Shaping a nanobody against a Pseudomonas cupin protein

The target was a cupin domain-containing protein from an unclassified Pseudomonas, possibly one domain of a longer chain. Its site combined a loop around Y17, G18, G19 and Q20 with an aromatic patch including W53, Y95, Y104 and W111.

Target sequence: MSNTIHFKRDEMVYSSYGGQPLNRAAICRLVGTDESQTMGAGIAYFDDISINWTVLYDELIVVLEGEFELVLGETTIAAKPGDVIWIPEKTPLAYSGKKAKVFYALYPVNWSN

Starting nanobody: QVQLQESGGGLVQAGGSLRLSCAVSGSVSSIYVVGWYRQAPGKQREFVASIFSDGSTNYRDSVKGRFTISRDNAKNTVYLQMNSLKPEDTAVYYCNALDYRSQPLTGDDGYWGQGTQVTVSS

The two are predicted to dock like this:
């Protein structure tokens, strides 16, 4: 049984990820296995970087700021604030962007199990 | 399965040097980046430096020019040479390794060592 949580923008704390310094790739994980049995969610930031991954979950991304890019083989999706991207599990991709901040949601939250 | 063991921490005077080692064992061929992080009491763990399988490196701005990350592939060991140490470098230093299953959107995933204490006295 989880409670409703208000994540205030000015109280969010970001950490580096992907072996990158904080100003290149940062994440604020909001909803994980401590909060949810189903969905996970957070905010990610990418600047002048390309991070290869094959998602192990279904993912929705909403672009909040900057220019987000999603590389899918030979195709690149360029997305602006307000755009939404659906990514089904097992999609090989690269996350990229220029000062891009995105909200992500994913299912299942325990994908690493 | 990947195991990481840090060593080389200790007490050193300001201006001094230390070299940290991170011995990586197990399924090491799948590792694409090894990094050093540090955590001072009451603070968040922070990125220090990383070295990728292609040899490229990244550094936190406050340590550039003072710290050097390097790798000995024969020993599967990553080093952090720390020069010109300052009291603000005092922290527990952790080694982290990411493999192909490490999710980029979960910045603390992968394999972690137990940490080694670095104390820089003024």
């Amino acid at each position: 049984m989880s409670n409703t949580i208000h994540f205030k923008r000015d109280e969010m704390v970001y950490s580096s990820y992907g072996g990158q310094p904080l100003n290149r790739a940062a994440i604020c994980r909001l909803v994980g296995t401590d909060e949810s049995q189903t969905m996970g969610a957070g905010i990610a930031y990418f600047d002048d970087i390309s991070i290869n991954w094959t998602v192990l979950y279904d993912e929705l991304i909403v672009v909040l700021e900057g220019e987000f890019e999603l590389v899918l083989g030979e195709t690149t999706i360029a997305a602006k604030p307000g755009d939404v991207i659906w990514i089904p599990e097992k999609t090989p991709l690269a996350y990229s962007g220029k000062k891009a901040k995105v909200f992500y949601a994913l299912y299942p939250v325990n994908w690493s199990n | 399965q990947v195991q990481l063991q840090e060593s080389g921490g200790g007490l050193v005077q300001a201006g001094g040097s230390l070299r940290l080692s991170c011995a990586v064992s197990g399924s090491v061929s799948s590792i694409y980046v090894v990094g050093w992080y540090r955590q001072a009491p009451g603070k968040q763990r922070e990125f220090v430096a990383s070295i990728f399988s292609d040899g490229s490196t990244n550094y936190r701005d406050s340590v550039k020019g003072r710290f050097t990350i390097s790798r000995d592939n024969a020993k599967n060991t990553v080093y952090l040479q720390m020069n010109s140490l300052k009291p603000e470098d005092t922290a527990v230093y952790y080694c982290n390794a990411l493999d192909y299953r490490s999710q980029p959107l979960t910045g603390d995933d992968g394999y972690w060592g137990q940490g080694t204490q670095v104390t820089v006295s003024s």

Numbering runs sequentially along each chain, without an antibody scheme. The nanobody's framework, CDR1 and CDR2 met the target around that loop, while CDR3 reached the aromatic patch. All structures and binding effects here are model predictions, and experiments might show otherwise. Changed residues always belong to the binder, and the residues they touch belong to the target.

The first variant combined Y100L, S102I and L105A in CDR3. Y100 had grazed W53, S102 had no steady partner, and L105 had rested against Y95 and Y104. The predicted outcome was a large loss of binding. No reliable pose emerged, perhaps because alanine gave up leucine's packing.

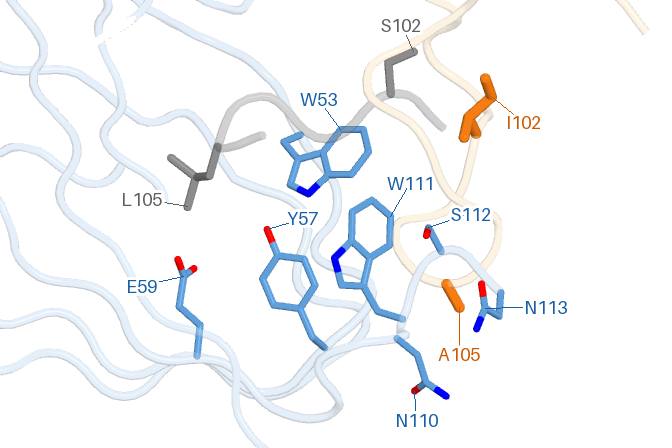
L105A and S102I laid onto the earlier pose near target W53, Y57 and W111, with old side chains gray, new ones orange and target residues blue. These views use one predicted model apiece and draw its polar contacts as dashes; the text counts only contacts that most of the models share.

F52Y changed a CDR2 ring that lay against G19 and Q20. The binding outlook was likely positive. Tyrosine hydrogen-bonded to Q20 and the G18 backbone, suggesting that its hydroxyl suited this exposed loop, although binder V33 lost its packing on G19. This became the best design so far.

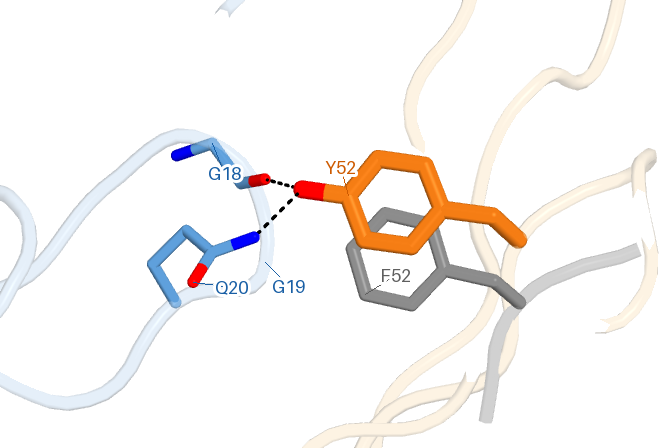
F52Y beside target G18, G19 and Q20.

Next came Q103F and P104A. Q103 had touched W53, T54, Y57 and W111, and P104 had packed against Y17, I51, W53 and Y95. In the prediction, this variant bound much more tightly than the best design so far. F103 settled against G18, I51 and W53, while A104 met W53, Y57 and W111. The two roughly traded places, plausibly giving a hydrophobic patch a larger partner. Both were kept.

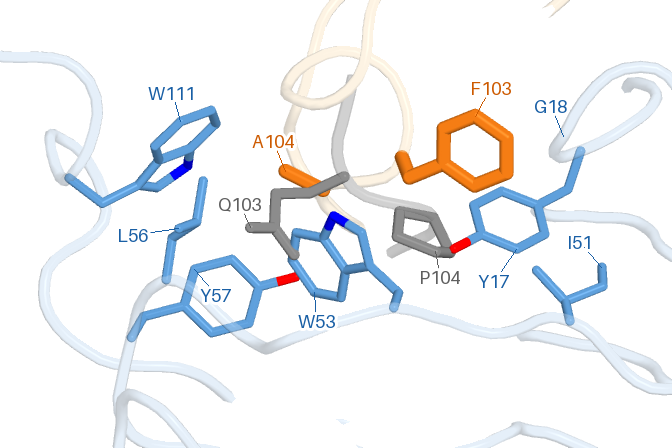
Q103F and P104A among target Y17, I51, W53, Y57 and W111.

L98Y and L105K replaced leucines that touched, respectively, G18 and the pocket lined by Y17, I27 and Y104. The computed result was a large loss of binding. Y98 added contact with Y17, and K105 formed a salt bridge with E59, but binder Y100 lost hydrogen bonds. Burying a charge may have cost more than the bridge repaid.

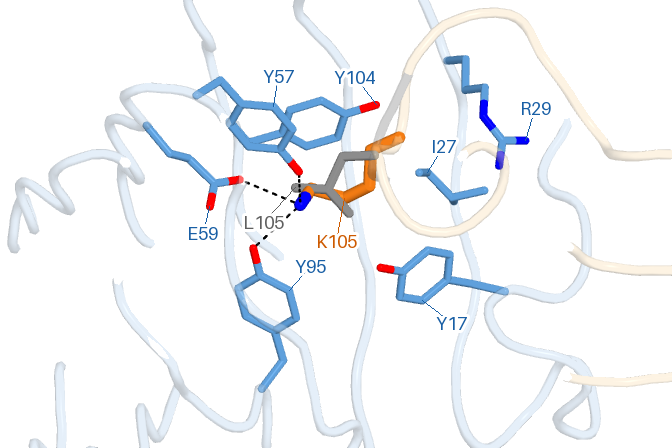
L105K among target Y17, I27, E59, Y95 and Y104.

Y52L and L98F altered the tyrosine bonded to G18 and Q20 and the leucine on G18. The outlook for binding was strongly negative, and the complex could not be modelled with confidence. Leucine lacks the hydroxyl, though crowding by F98 could also have contributed.

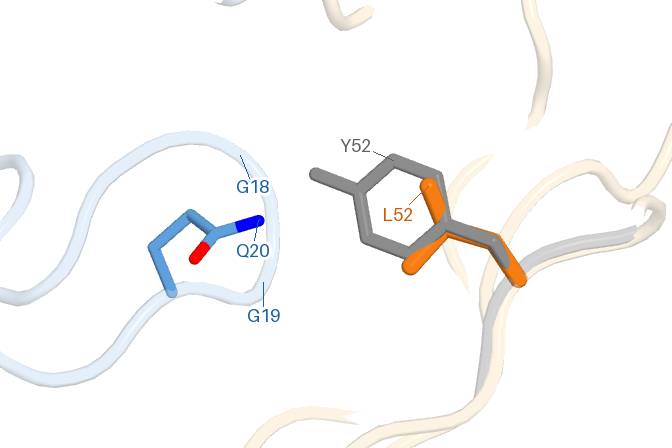
Y52L laid onto the earlier pose by target G18, G19 and Q20.

S50N was paired with G107P. S50 had bonded to the G19 backbone, and G107 had brushed W111. This variant was expected to bind far less tightly. Its placement was uncertain; asparagine may have been too large, or proline too rigid.

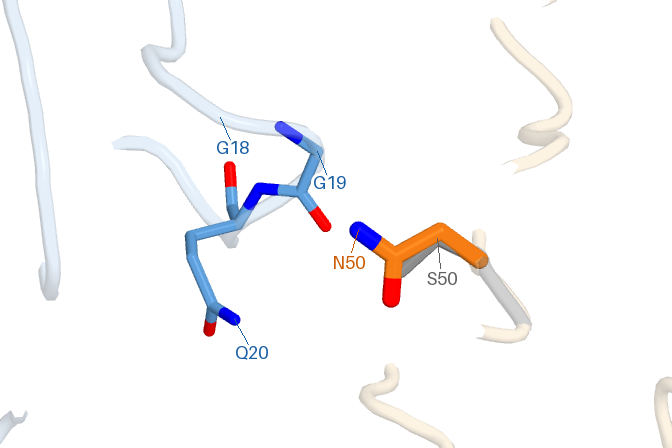
S50N laid onto the earlier pose near target G19.

Y100H and G107D changed a tyrosine bonded to W53 and T54 and that same glycine. The predicted outcome was a gain in binding. H100 packed against W53, T54 and L56, keeping a bond to the T54 backbone, while D107 met G32 and hydrogen-bonded to T33. Either could explain the gain, and both were carried forward.

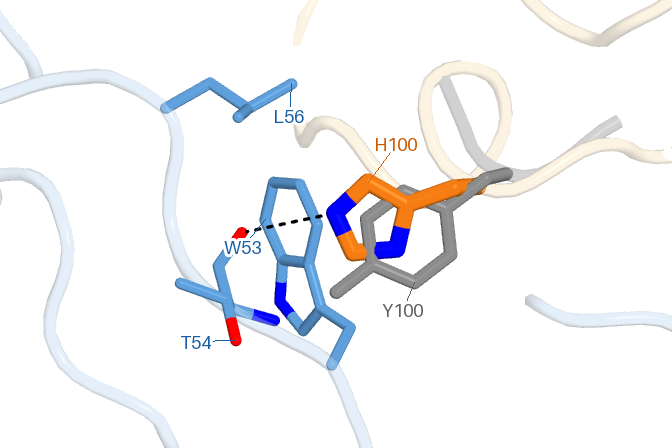
Y100H beside target W53, T54 and L56.

Y52N and F103L replaced the rings at G18 and Q20 and at I51 and W53. The binding outlook was likely negative. N52 found no steady partner, whereas L103 kept much of the packing, so the shorter reach at 52 was a plausible cause.

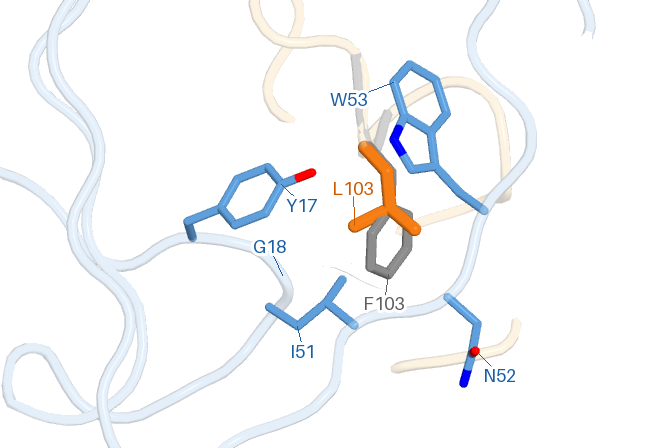
F103L near target Y17, I51 and W53.

Y52R and S102R put arginines in place of the tyrosine bonded to G18 and Q20 and a serine without a regular partner. Predicted binding was far weaker than for the best design so far. With no dependable pose, the cause stayed unclear.

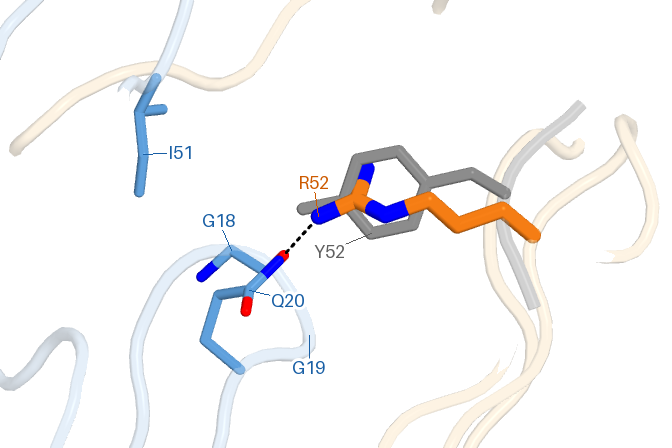
Y52R near target G18, G19 and Q20.

N58Q, R101L and D107E came together. N58 had skimmed G19 to P21, R101 had packed on L56 and W111, and D107 had bonded to T33. The modelled result was a large loss of binding. The pose shifted, with Q58 on Q20, L101 on G18 and W53, and E107 on S16. Binder H100 lost T54, suggesting that the new contacts displaced useful ones.

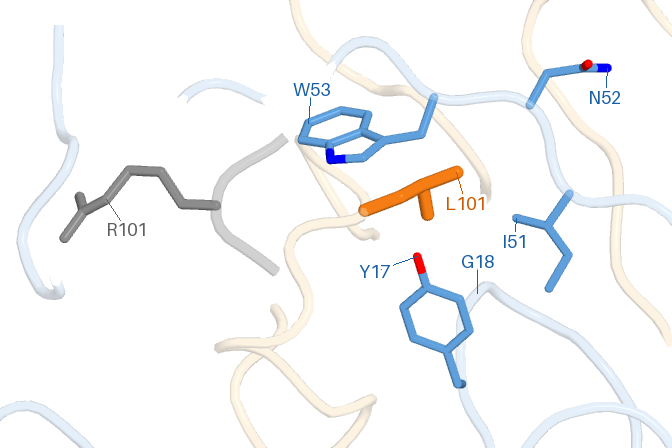
R101L near target Y17, G18 and W53, with the old binder laid onto the new pose.

The next variant carried L105F, T106Y and D107G. L105 had packed on Y17, I27 and Y104, T106 on target L106 and W111, and D107 on G32 and T33. The binding outlook was likely positive. F105 reached further, adding A44, F46, E59 and Y95, and probably filled the pocket better. Y106 took over the T33 hydrogen bonds and touched G32 and V109, perhaps making the aspartate dispensable. All three were adopted.

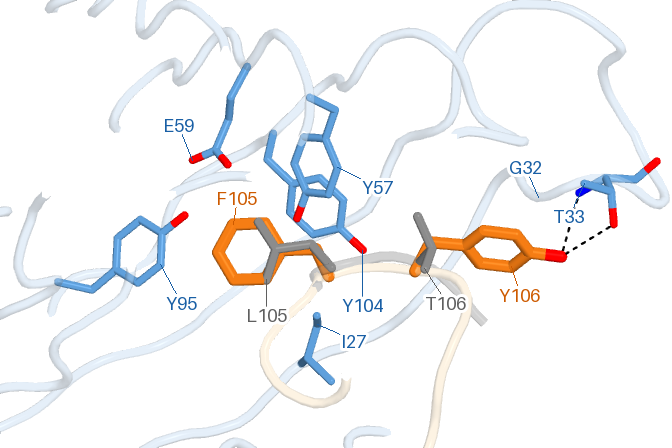
L105F and T106Y among target I27, G32, T33, Y95 and Y104.

Y52R and F105Y changed the tyrosine at G18 and Q20 and the phenylalanine in the pocket. This variant was predicted to bind much less tightly. It gave no trustworthy pose, like the earlier one containing R52, so the added hydroxyl at 105 could not be judged separately.

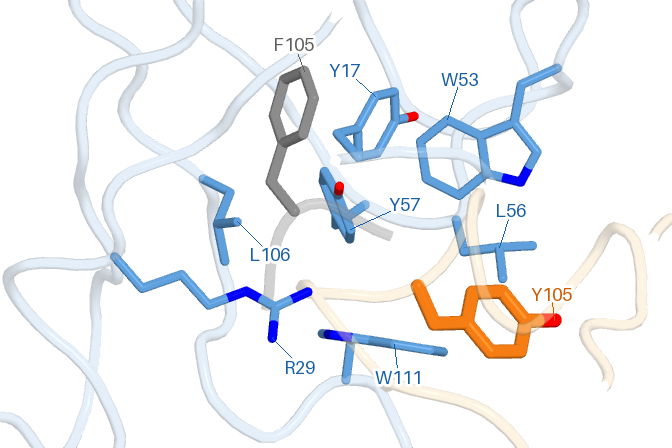
F105Y laid onto the earlier pose near target Y17, R29, W53 and Y57.

G107M alone replaced the glycine that lightly touched W111. The predicted outcome was a loss of binding. Methionine only grazed R29, while binder R101 lost S112 and binder Y106 exchanged G32 for W111. The bulk apparently disturbed its neighbours for little return.

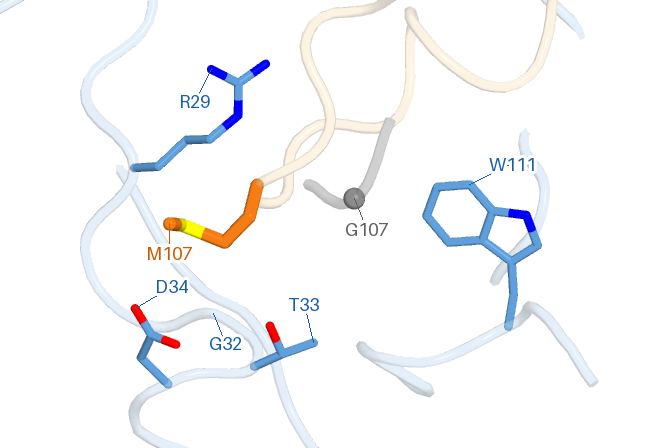
G107M near target R29, G32, T33 and W111.

Y59K, L98S and Y106Q changed residues that had brushed P21, packed on G18 and bonded to T33, respectively. The outlook for binding was likely negative. K59 remained marginal, S98 lost its contact, and Q106 turned toward R29, V31, A41 and Y104. Binder H100 also left T54 and L56, so the new polar bonds seemingly failed to repay lost packing.

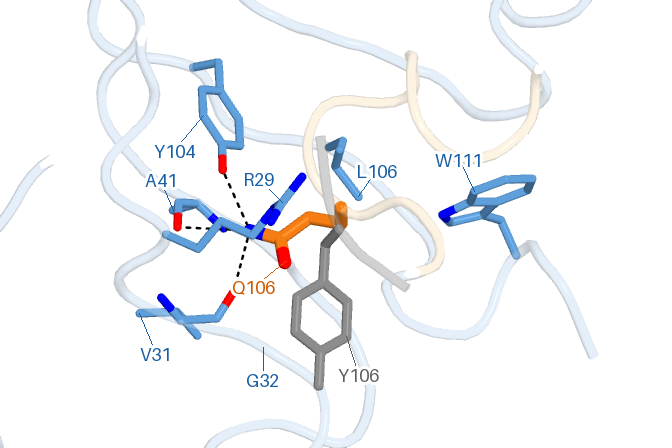
Y106Q among target R29, V31, A41 and Y104.

H100Y and F105L reverted the histidine on W53, T54 and L56 and the phenylalanine in the pocket. This variant was expected to bind less tightly than the best design so far. Y100 held only T54, and L105 no longer reached A44, F46 or E59. Both lost contacts, so either might have been responsible.

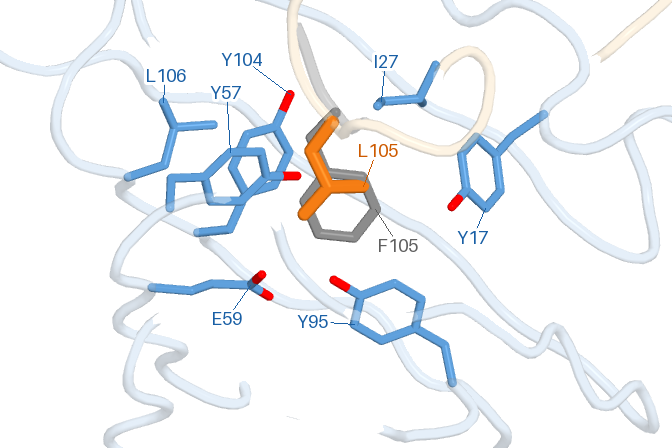
F105L among target Y17, I27, Y95 and Y104.

F103V and F105W altered the ring on G18, I51 and W53 and the ring in the pocket. The computed outcome was a large loss of binding. V103 packed only on W53. W105 bonded to E59 but lost I27 and the backbone hydrogen bonds to R29, Y57 and Y104. Valine may have been too small, and tryptophan too large to seat properly.

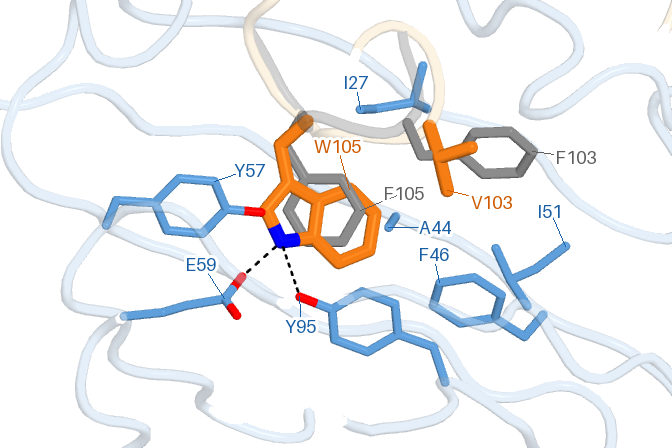
F105W and F103V among target I27, F46, I51, E59 and Y95.

V33H and Y106N changed a CDR1 valine that barely reached G18 and G19 and the tyrosine on G32 and T33. The binding outlook was strongly negative. H33 bonded to G19, but binder F47 and S50 lost their packing there, and N106 left T33 for target L106, V109 and W111. Both changes may have displaced better contacts.

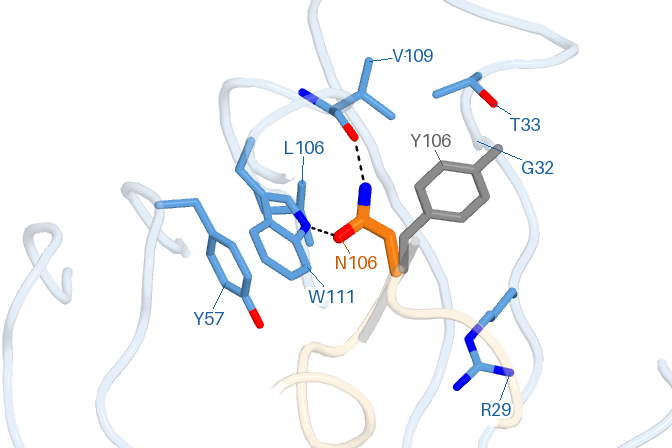
Y106N near target T33, L106, V109 and W111.

F105Y and Y106M replaced the pocket ring and its neighbour bonded to T33. The variant was predicted to bind far more weakly. No convincing pose was found; a buried hydroxyl or the missing T33 bonds might explain it.

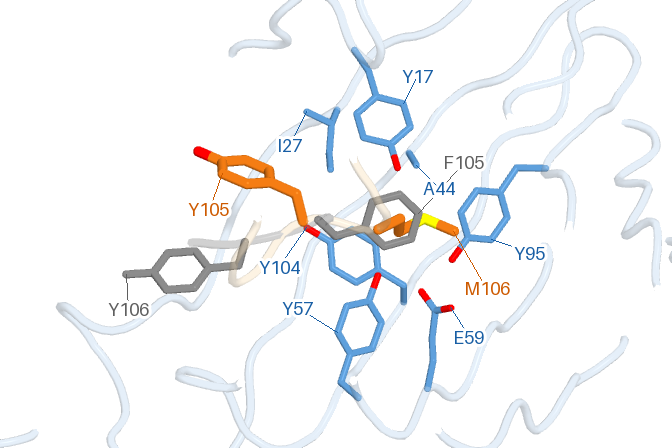
F105Y and Y106M near target Y17, I27, E59, Y95 and Y104.

L98I and H100R changed the leucine on G18 and the histidine on W53, T54 and L56. The predicted outcome was a large loss of binding. The pose was unresolved, leaving no contacts to explain why.

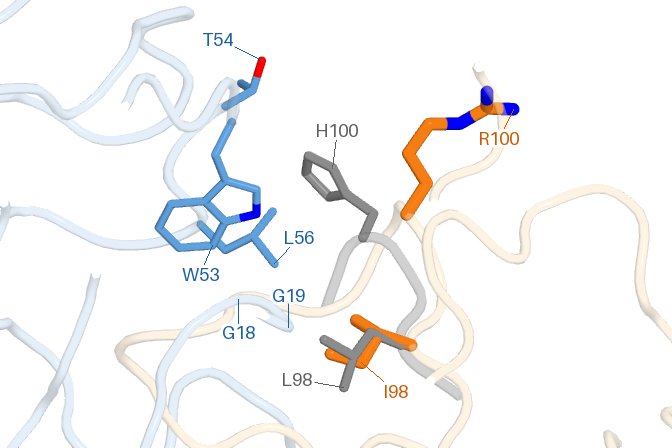
H100R and L98I laid onto the earlier pose near target G18, W53 and T54.

The best design overall carried F52Y, Y100H, Q103F, P104A, L105F and T106Y, with position 107 back at glycine. Its modelled interface was confident, and its predicted binding far exceeded that of the start.

Final nanobody: QVQLQESGGGLVQAGGSLRLSCAVSGSVSSIYVVGWYRQAPGKQREFVASIYSDGSTNYRDSVKGRFTISRDNAKNTVYLQMNSLKPEDTAVYYCNALDHRSFAFYGDDGYWGQGTQVTVSS

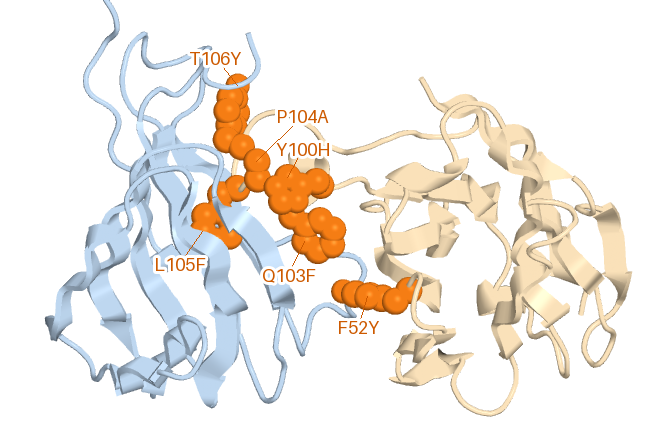
The final complex, with the target pale blue, the binder pale orange and the changed side chains as orange spheres.

The predictions favored a CDR3 that presented rings to the target's hydrophobic surfaces: F103 against I51 and W53, a small A104 beside it, and F105 in the pocket of Y17, I27, F46, Y95 and Y104. Rings able to hydrogen-bond suited the edges, with Y52 at G18 and Q20, H100 at W53 and T54, and Y106 at T33. Binder F47, S50 and L98 held the target's glycine loop, R101 lay on L56 and W111, and D109 paired with target R29.

The predictions disfavored bulk at 107 and variants that replaced Y52, L98 or Y106, or put a charged, more polar, smaller or larger side chain in place of phenylalanine or leucine at 105, other than the step from leucine to phenylalanine. Only F52Y and G107M were tested singly, so the other preferences remain inferences from combined changes.